Biochemist: Which surface of the target does this antibody Fv cover? The target is the bacillithiol system protein YtxJ from Cytophagales.

Target sequence: MSYPLNWKSLDTIEEFDRLVETSRDKPALIFKHRPSSPESTHALQTLEADWSISPENLDLYMVDVMKDKDVAEAVTDMAGVINEYPQVLLFADGVTMYDESREMISVKKIKLALKIINRTFKWMETRV

Starting Fv: VH: QVQLQESGPGLVKPSETLSLTCTVSGFSVSDFTHHWVRQAPGKGLEWLGVIFASGEAAYNTPFTSRLTISVDTSKNQFSLKLSSVTAADTAVYYCARFNSFALDHWGQGTLVTVSS VL: EIVLTQSPDFQSVTPKEKVTITCRASQSVDIYLHWYQQKPDQSPKLLIKHATTLESGIPSRFSGSGSGTDFTLTINSLEAEDAATYYCQQSYSGPYTFGQGTKLEIK

Co-folded model of the target and the binder:
Amino acid sequence: MSYPLNWKSLDTIEEFDRLVETSRDKPALIFKHRPSSPESTHALQTLEADWSISPENLDLYMVDVMKDKDVAEAVTDMAGVINEYPQVLLFADGVTMYDESREMISVKKIKLALKIINRTFKWMETRV
Amino acid sequence: QVQLQESGPGLVKPSETLSLTCTVSGFSVSDFTHHWVRQAPGKGLEWLGVIFASGEAAYNTPFTSRLTISVDTSKNQFSLKLSSVTAADTAVYYCARFNSFALDHWGQGTLVTVSS
Amino acid sequence: EIVLTQSPDFQSVTPKEKVTITCRASQSVDIYLHWYQQKPDQSPKLLIKHATTLESGIPSRFSGSGSGTDFTLTINSLEAEDAATYYCQQSYSGPYTFGQGTKLEIK
């Protein structure tokens, strides 16, 4: 199943803070991109070609790591990971749940992470 | 620099409540989910439970009636309380940070002995 | 609950040898199986996440393989400092669980 991708630009720290908060209701993915990098462009193209995640299940954001360096640094500082590009980060419940960098980025891995997140929250609900 | 450190009493009497605190630094406790793991002397690792940024917790099945995990964001801490302890609860207790579905940073551990 | 069974429980090994440790899950955990190293009197340390991904700062002699139910940790050329207990752990489904551990000693 194929879905159109609508990347939202993440241009300010304030927008990143709001992304983290809204992730409490719906997971969000950040793609950290360097447009001048062939590696980064290839990873993005591969993600888009393989994309099969419904927009109802995941919000999509993009950070230009050269244009918005302060946002890219804030994202990785919060996530406690090495600042790389290309890099994806998955936020859910106001925290970083998953990250992946460079050639290891794939739609399959992102879908698995979402599945595990949903399973974990369902398990927590049954323990009320 | 990422760091977690357990603190609390090293000796607890049977039937009482074991209470531990994990203080984190180099990151905000509200930016990750956190776990408690214990290890009885000479034994393996036993997962106890998790606390989410929302303040919700989930516990390993044997502990659901005795274990409470909580978070205090103003102090950058999360805590464990285990009620009605016995000698079987004697263990080194670890706090750990959860990231990308793995426990990427651990505290140094604190030994809690349950003895009369 | 997903049970993780490691093999062997204990192994006495010589430096430079290849060492293989296995972890079998009672039901599929996909790739959400992780390996930790615990040296005597130390905290566990994450070695490998997601079955095969080497954590930053971990020597390349460590590798992981497998998916689903059968997983392997390999040390291609054992060093003396690799004497430790190794644990697998799954985070696929709560409650999360550890294997019983595999202790490696240097001969």
């Amino acid at each position: 199943m194929s879905y159109p991708l609508n990347w939202k630009s993440l241009d300010t720290i304030e927008e990143f803070d709001r992304l983290v908060e809204t992730s409490r209701d719906k997971p969000a993915l950040i793609f950290k991109h360097r447009p001048s990098s062939p590696e980064s462009t290839h990873a993005l193209q591969t993600l888009e070609a393989d994309w099969s995640i419904s927009p109802e299940n995941l919000d999509l954001y993009m950070v230009d790591v050269m244009k918005d360096k302060d946002v890219a640094e804030a994202v990785t500082d919060m996530a406690g990971v090495i600042n790389e590009y290309p890099q994806v980060l998955l936020f859910a419940d106001g925290v970083t749940m998953y990250d992946e960098s460079r050639e290891m980025i794939s739609v399959k891995k992102i879908k698995l992470a979402l599945k595990i997140i949903n399973r974990t929250f369902k398990w927590m609900e049954t323990r009320v | 620099q990422v760091q977690l450190q357990e603190s609390g009493p090293g000796l607890v009497k049977p039937s009482e409540t074991l209470s531990l605190t994990c203080t984190v630094s180099g990151f905000s406790v509200s930016d990750f989910t956190h776990h408690w793991v214990r290890q009885a002397p000479g034994k393996g690792l036993e997962w106890l439970g998790v606390i989410f940024a929302s303040g919700e917790a989930a516990y390993n099945t044997p502990f659901t009636s005795r274990l409470t995990i909580s978070v205090d964001t103003s102090k950058n801490q999360f805590s464990l309380k285990l009620s009605s302890v016995t000698a079987a609860d004697t263990a080194v207790y670890y706090c750990a940070r959860f990231n990308s579905f793995a426990l990427d940073h651990w505290g140094q551990g604190t030994l809690v002995t349950v003895s009369s | 609950e997903i049970v993780l069974t490691q093999s062997p429980d204990f192994q006495s090994v010589t430096p430079k040898e290849k060492v293989t440790i296995t972890c079998r899950a009672s039901q599929s955990v996909d790739i959400y199986l992780h390996w930790y190293q615990q040296k005597p009197d130390q905290s566990p340390k994450l070695l490998i996440k997601h079955a095969t991904t080497l954590e930053s700062g971990i020597p390349s002699r460590f590798s992981g393989s497998g998916s689903g139910t059968d997983f392997t940790l390999t040390i291609n050329s054992l060093e003396a400092e690799d004497a430790a207990t190794y644990y697998c752990q799954q985070s696929y489904s709560g409650p999360y669980t550890f294997g019983q551990g595999t202790k490696l000693e240097i001969k």

Structural biologist: Mainly a helical stretch from Lys109 to Arg127, a strand from Val95 to Glu100, and a patch around Ala79. All structures and binding outcomes here are computed, and none comes from an assay. Antibody positions carry VH or VL and are numbered sequentially along each chain; other numbered residues are the target's.

Biochemist: VL Gly94 grazes Trp123. Is binding worse or better with G94R?

Structural biologist: Far worse, by prediction. No reliable pose emerges, so I can only suggest that a long, charged side chain fits poorly here.

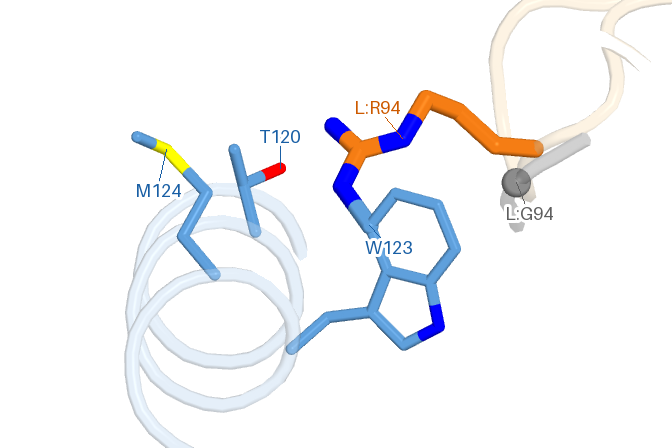
VL G94R near target Thr120, Trp123 and Met124, with the old side chain gray, the new one orange and target residues blue. Only one of the repeated predictions is pictured each time, with dashes for its possible hydrogen bonds; some don't hold up in repeat predictions, and the text doesn't count them.

Biochemist: VH Arg97 just reaches Gly80. Does the R97T candidate gain or lose affinity?

Structural biologist: It loses predicted affinity. Its placement is uncertain, and that faint original contact doesn't explain the loss.

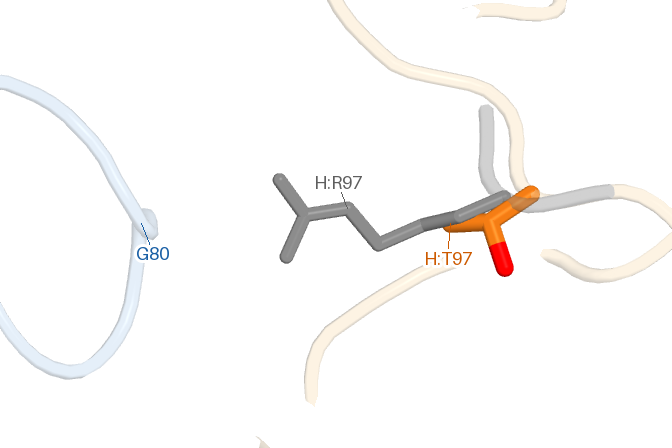
VH R97T beside target Gly80.

Biochemist: VH Ser54 brushes Arg24 and Asp93. Is S54I a tighter or looser binder?

Structural biologist: Tighter, as modelled, and it becomes the current lead. Isoleucine rests against Asp93, so its extra surface may help.

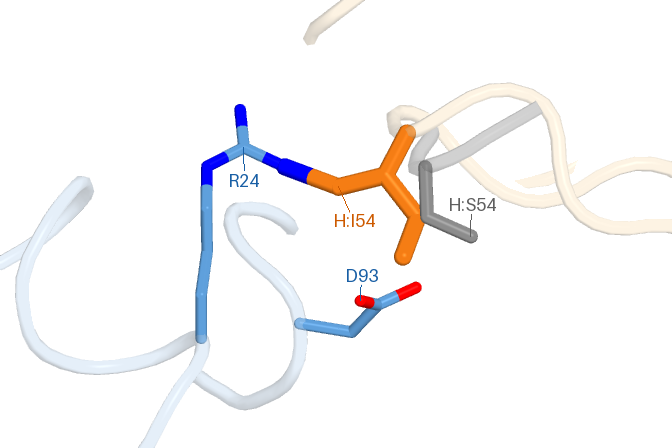
VH S54I with target Arg24 and Asp93.

Biochemist: VH Asn99 lightly contacts Ala79, Val81, Thr96 and Asp99. What does N99D do to binding?

Structural biologist: It severely impairs predicted binding. There is no dependable pose, but a negative charge near the target's Asp99 plausibly causes repulsion.

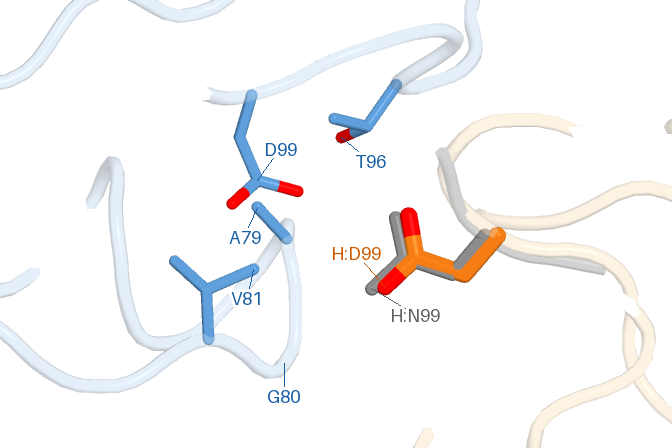
VH N99D among target Ala79, Val81, Thr96 and Asp99.

Biochemist: VH Phe101 nestles against Tyr98, Ala113, Ile116 and Ile117. Is F101W expected to increase affinity?

Structural biologist: No, a large decrease is expected. The complex can't be modelled confidently; the larger indole may overfill this hydrophobic pocket.

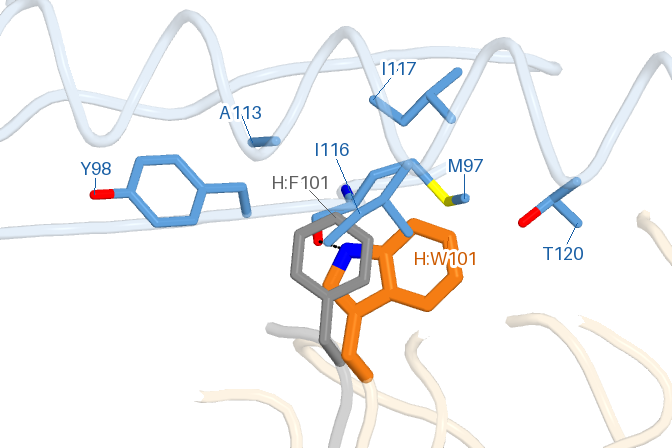
VH F101W among target Tyr98, Ala113, Ile116 and Ile117.

Biochemist: Back to VL Gly94 and its slight contact with Trp123. Is binding worse or better with G94P?

Structural biologist: Better, by prediction, and the substitution is carried forward. Proline lies against Arg119, Thr120 and Trp123. Its compact ring probably fills space that arginine cannot use, and may stiffen the loop.

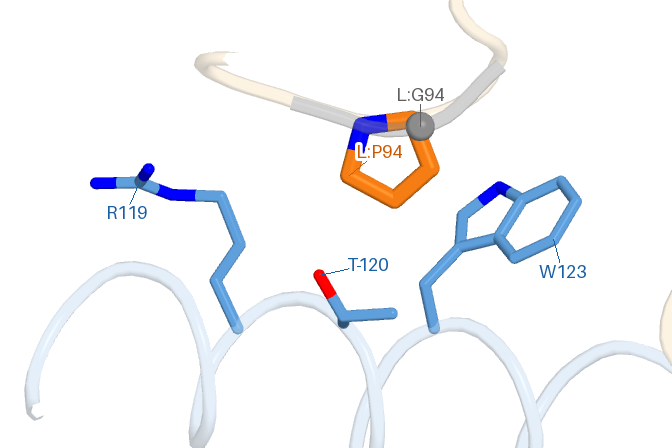
VL G94P with target Arg119, Thr120 and Trp123.

Biochemist: VH Ile54 now leans on Arg24 and Asp93. Does reverting it with I54S gain or lose affinity?

Structural biologist: Neither; computed affinity is about conserved, and isoleucine stays. Serine only skims those residues, so isoleucine's earlier advantage seems to depend on context.

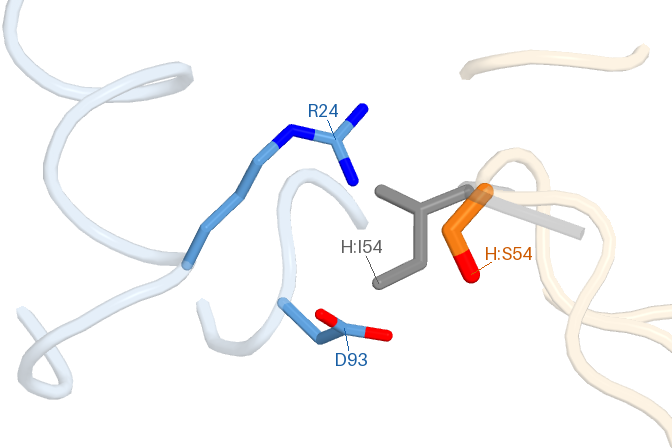
VH I54S beside target Arg24 and Asp93.

Biochemist: VL Tyr32 sits against Leu112 and Ile116. Relative to the current lead, is Y32I tighter or looser?

Structural biologist: Far tighter in the prediction, making it the current lead. Isoleucine keeps both contacts. Elsewhere, VH Ser100 gains a backbone-to-backbone hydrogen bond with Met97, while VH Ile54 loses its Asp93 contact. A smaller aliphatic side chain may suit this nonpolar helix face and let the Fv settle against the strand.

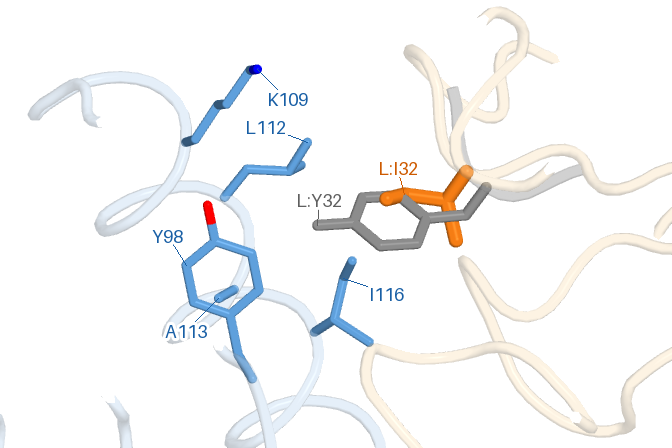
VL Y32I near target Leu112, Ala113 and Ile116.

Biochemist: VH Phe32 rests on Ala79. What does F32Y do?

Structural biologist: It impairs predicted binding. Tyrosine keeps that contact and adds hydrogen bonds to the backbone of Met78, Ala79 and Gly80, so the contacts don't explain the loss. Perhaps stripping water from the hydroxyl costs more than those bonds repay.

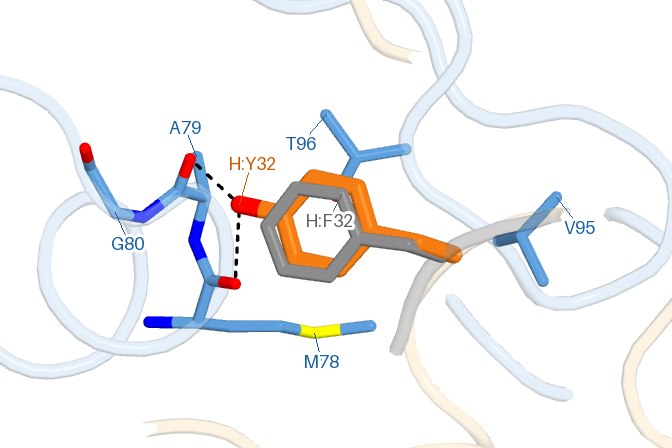
VH F32Y with target Met78, Ala79 and Gly80.

Biochemist: VH Ile54 contacts Arg24, and VH Asn99 grazes Ala79, Thr96, Met97 and Asp99. Are I54S and N99L together expected to increase affinity?

Structural biologist: No, little change is expected, and neither is kept. Leucine meets Thr96, while serine only brushes Arg24 and Asp93. The substitutions could each be neutral or could cancel.

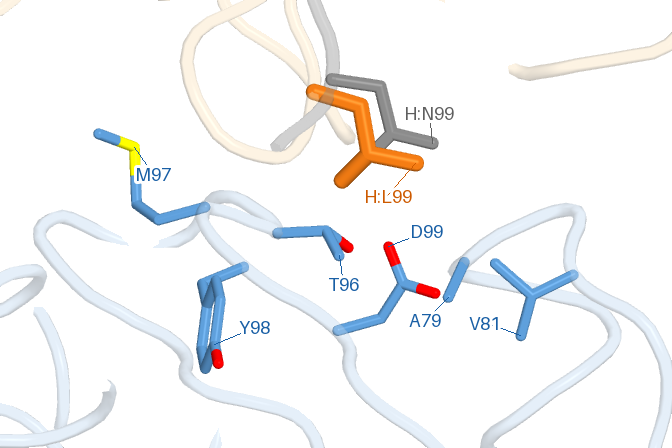
VH N99L near target Ala79, Thr96, Met97 and Asp99.

Biochemist: With VH Phe32 on Ala79 and VH Ile54 on Arg24, is binding worse or better with F32M plus I54F?

Structural biologist: Neither; predicted binding is about unchanged, so the current lead stands. Methionine still covers Ala79, and phenylalanine spans Arg24, Asp93 and the target's Gly94. That broader contact brings the pair no evident benefit.

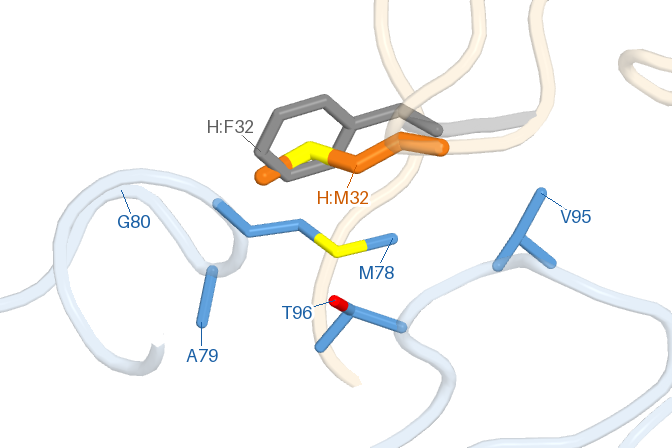
VH F32M beside target Met78, Ala79 and Gly80.

Biochemist: VH Asp31 touches Met78 and shares a backbone hydrogen bond with Thr96. Does D31N gain or lose affinity?

Structural biologist: Neither, as computed, and it isn't adopted. Asparagine keeps both interactions and adds a hydrogen bond to the Met78 backbone. The negative charge appears dispensable.

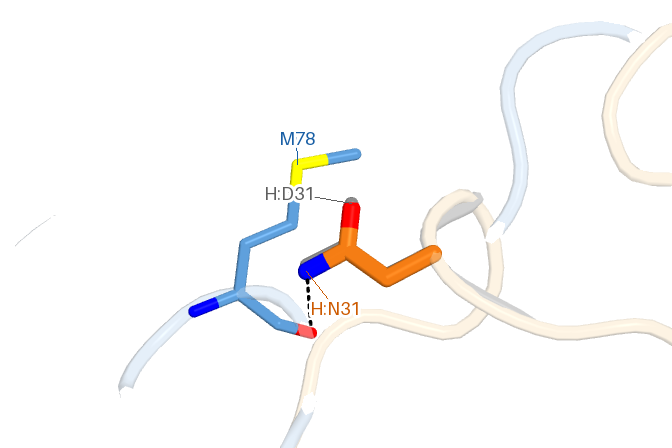
VH D31N beside target Met78.

Biochemist: VH Ile54 meets Arg24, and VH Ala58 lies against Trp123 and Met124. Is the candidate with I54V and A58F tighter or looser?

Structural biologist: Looser, by prediction. Valine makes no consistent contact, while phenylalanine touches the same residues as alanine. Lost packing or crowding by the ring could be responsible; this candidate can't separate them.

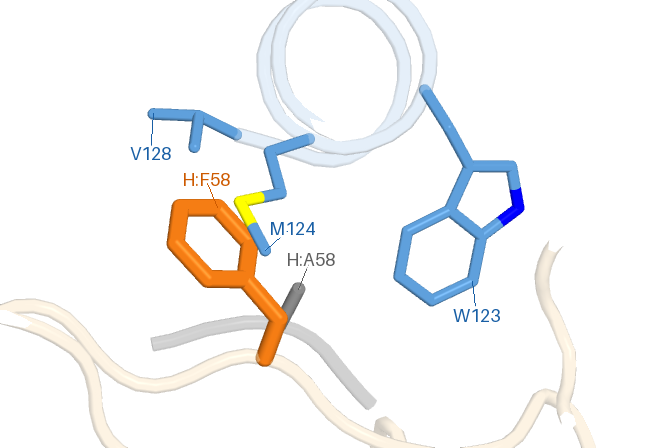
VH A58F with target Trp123, Met124 and Val128.

Biochemist: VL Ser93 skims Arg119. What does S93R do to binding?

Structural biologist: It leaves modelled binding about unchanged, so serine stays. The new arginine lies along Arg119, but bringing two positive charges together may offset the added contact.

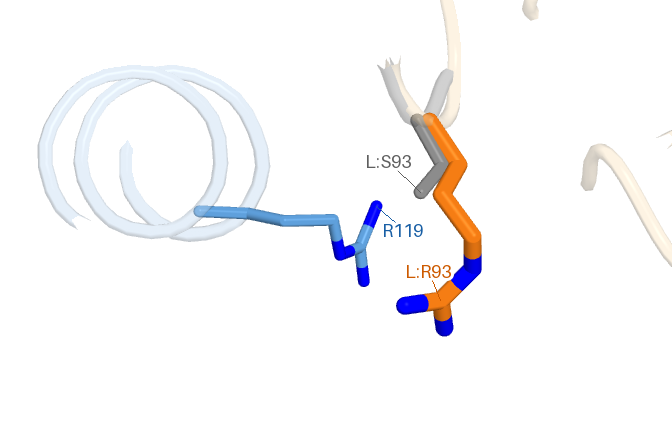
VL S93R beside target Arg119.

Biochemist: VH Asn99 still brushes Ala79, Thr96, Met97 and Asp99, and VL Tyr96 hydrogen-bonds to Thr120. Are VH N99K and VL Y96L together expected to increase affinity?

Structural biologist: Yes, an increase is expected, and both join the current lead. Lysine hydrogen-bonds to the Gly80 backbone, while leucine has no stable target contact. A positive charge may suit the neighborhood of the target's Asp99, consistent with aspartate faring badly there, but neither substitution can be credited alone.

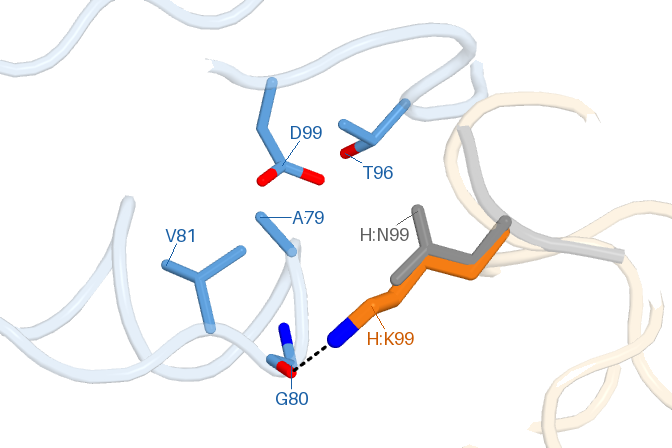
VH N99K near target Ala79, Gly80 and Asp99.

Biochemist: VH Phe101 remains against Tyr98, Ala113, Ile116 and Ile117. Is binding worse or better with F101D?

Structural biologist: Far worse, as predicted. Aspartate only grazes Met97, Tyr98 and Ile116. It probably leaves the pocket underfilled and puts a charge in nonpolar surroundings.

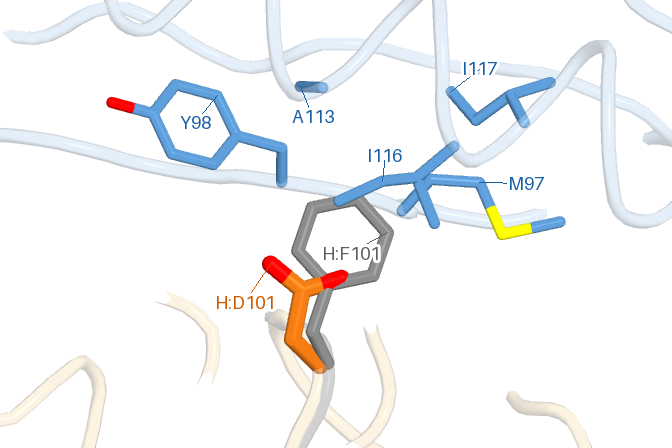
VH F101D among target Met97, Tyr98, Ala113, Ile116 and Ile117.

Biochemist: VH Tyr59 hydrogen-bonds through its backbone to Arg127. Does Y59L gain or lose affinity?

Structural biologist: Neither; predicted affinity is about conserved, and tyrosine stays. Leucine just reaches Trp123 and Arg127. Meanwhile, VL Pro95 gains contact with Trp123 and VH Phe52 loses contact with Asp93, shifts that may balance out.

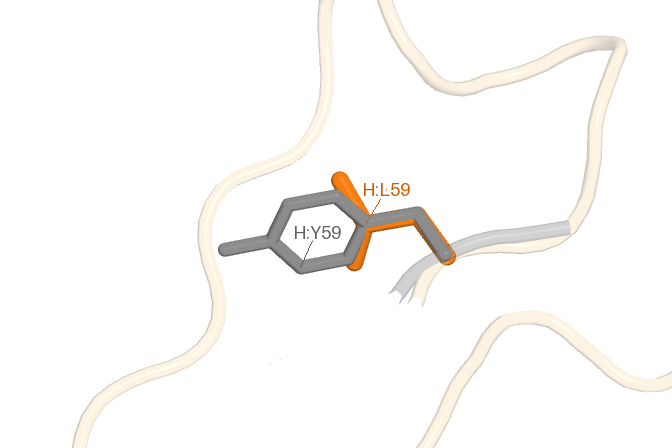
VH Y59L, with no target residue close enough to be drawn.

Biochemist: Which candidate ranks best overall?

Structural biologist: The one carrying VH S54I and N99K with VL Y32I, G94P and Y96L. It is predicted to bind far better than the start, with a confidently modelled interface.

Its sequence: VH: QVQLQESGPGLVKPSETLSLTCTVSGFSVSDFTHHWVRQAPGKGLEWLGVIFAIGEAAYNTPFTSRLTISVDTSKNQFSLKLSSVTAADTAVYYCARFKSFALDHWGQGTLVTVSS VL: EIVLTQSPDFQSVTPKEKVTITCRASQSVDIILHWYQQKPDQSPKLLIKHATTLESGIPSRFSGSGSGTDFTLTINSLEAEDAATYYCQQSYSPPLTFGQGTKLEIK

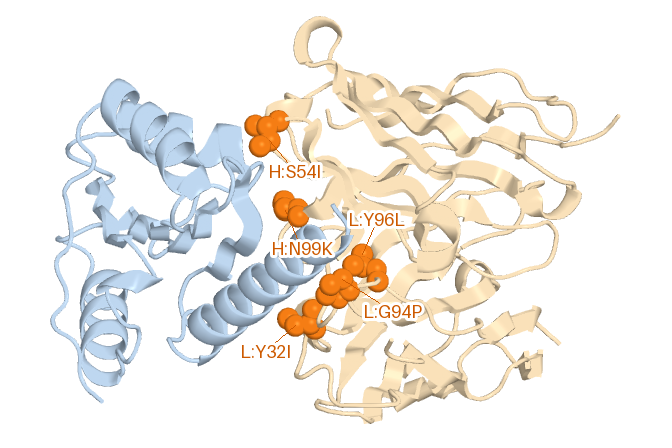
The whole final complex, with the target pale blue, the Fv pale orange and side chains that differ from the start as orange spheres.

Biochemist: So what does this target want from a binder?

Structural biologist: The predictions favor hydrophobic side chains of well-matched size. Phenylalanine at VH 101 fits between Tyr98 and the helix, while neighboring VH Ser100 hydrogen-bonds to the strand's backbone. Along the helix, they favor isoleucine at VL 32 against Leu112 and Ile116, and proline at VL 94 against Arg119, Thr120 and Trp123. The aromatic VL Tyr92 and VH Phe52 also line this helix, though no candidate varies them.

Near Ala79, they favor phenylalanine over tyrosine at VH 32, and lysine at VH 99 when paired with leucine at VL 96. VH 31, 54 and 59 and VL 93 look more tolerant.

They argue against aspartate at VH 99, tryptophan or aspartate at VH 101, arginine at VL 94, threonine at VH 97, and the VH I54V and A58F pair. Extra hydrogen bonds or bulk alone do not reliably improve predicted binding.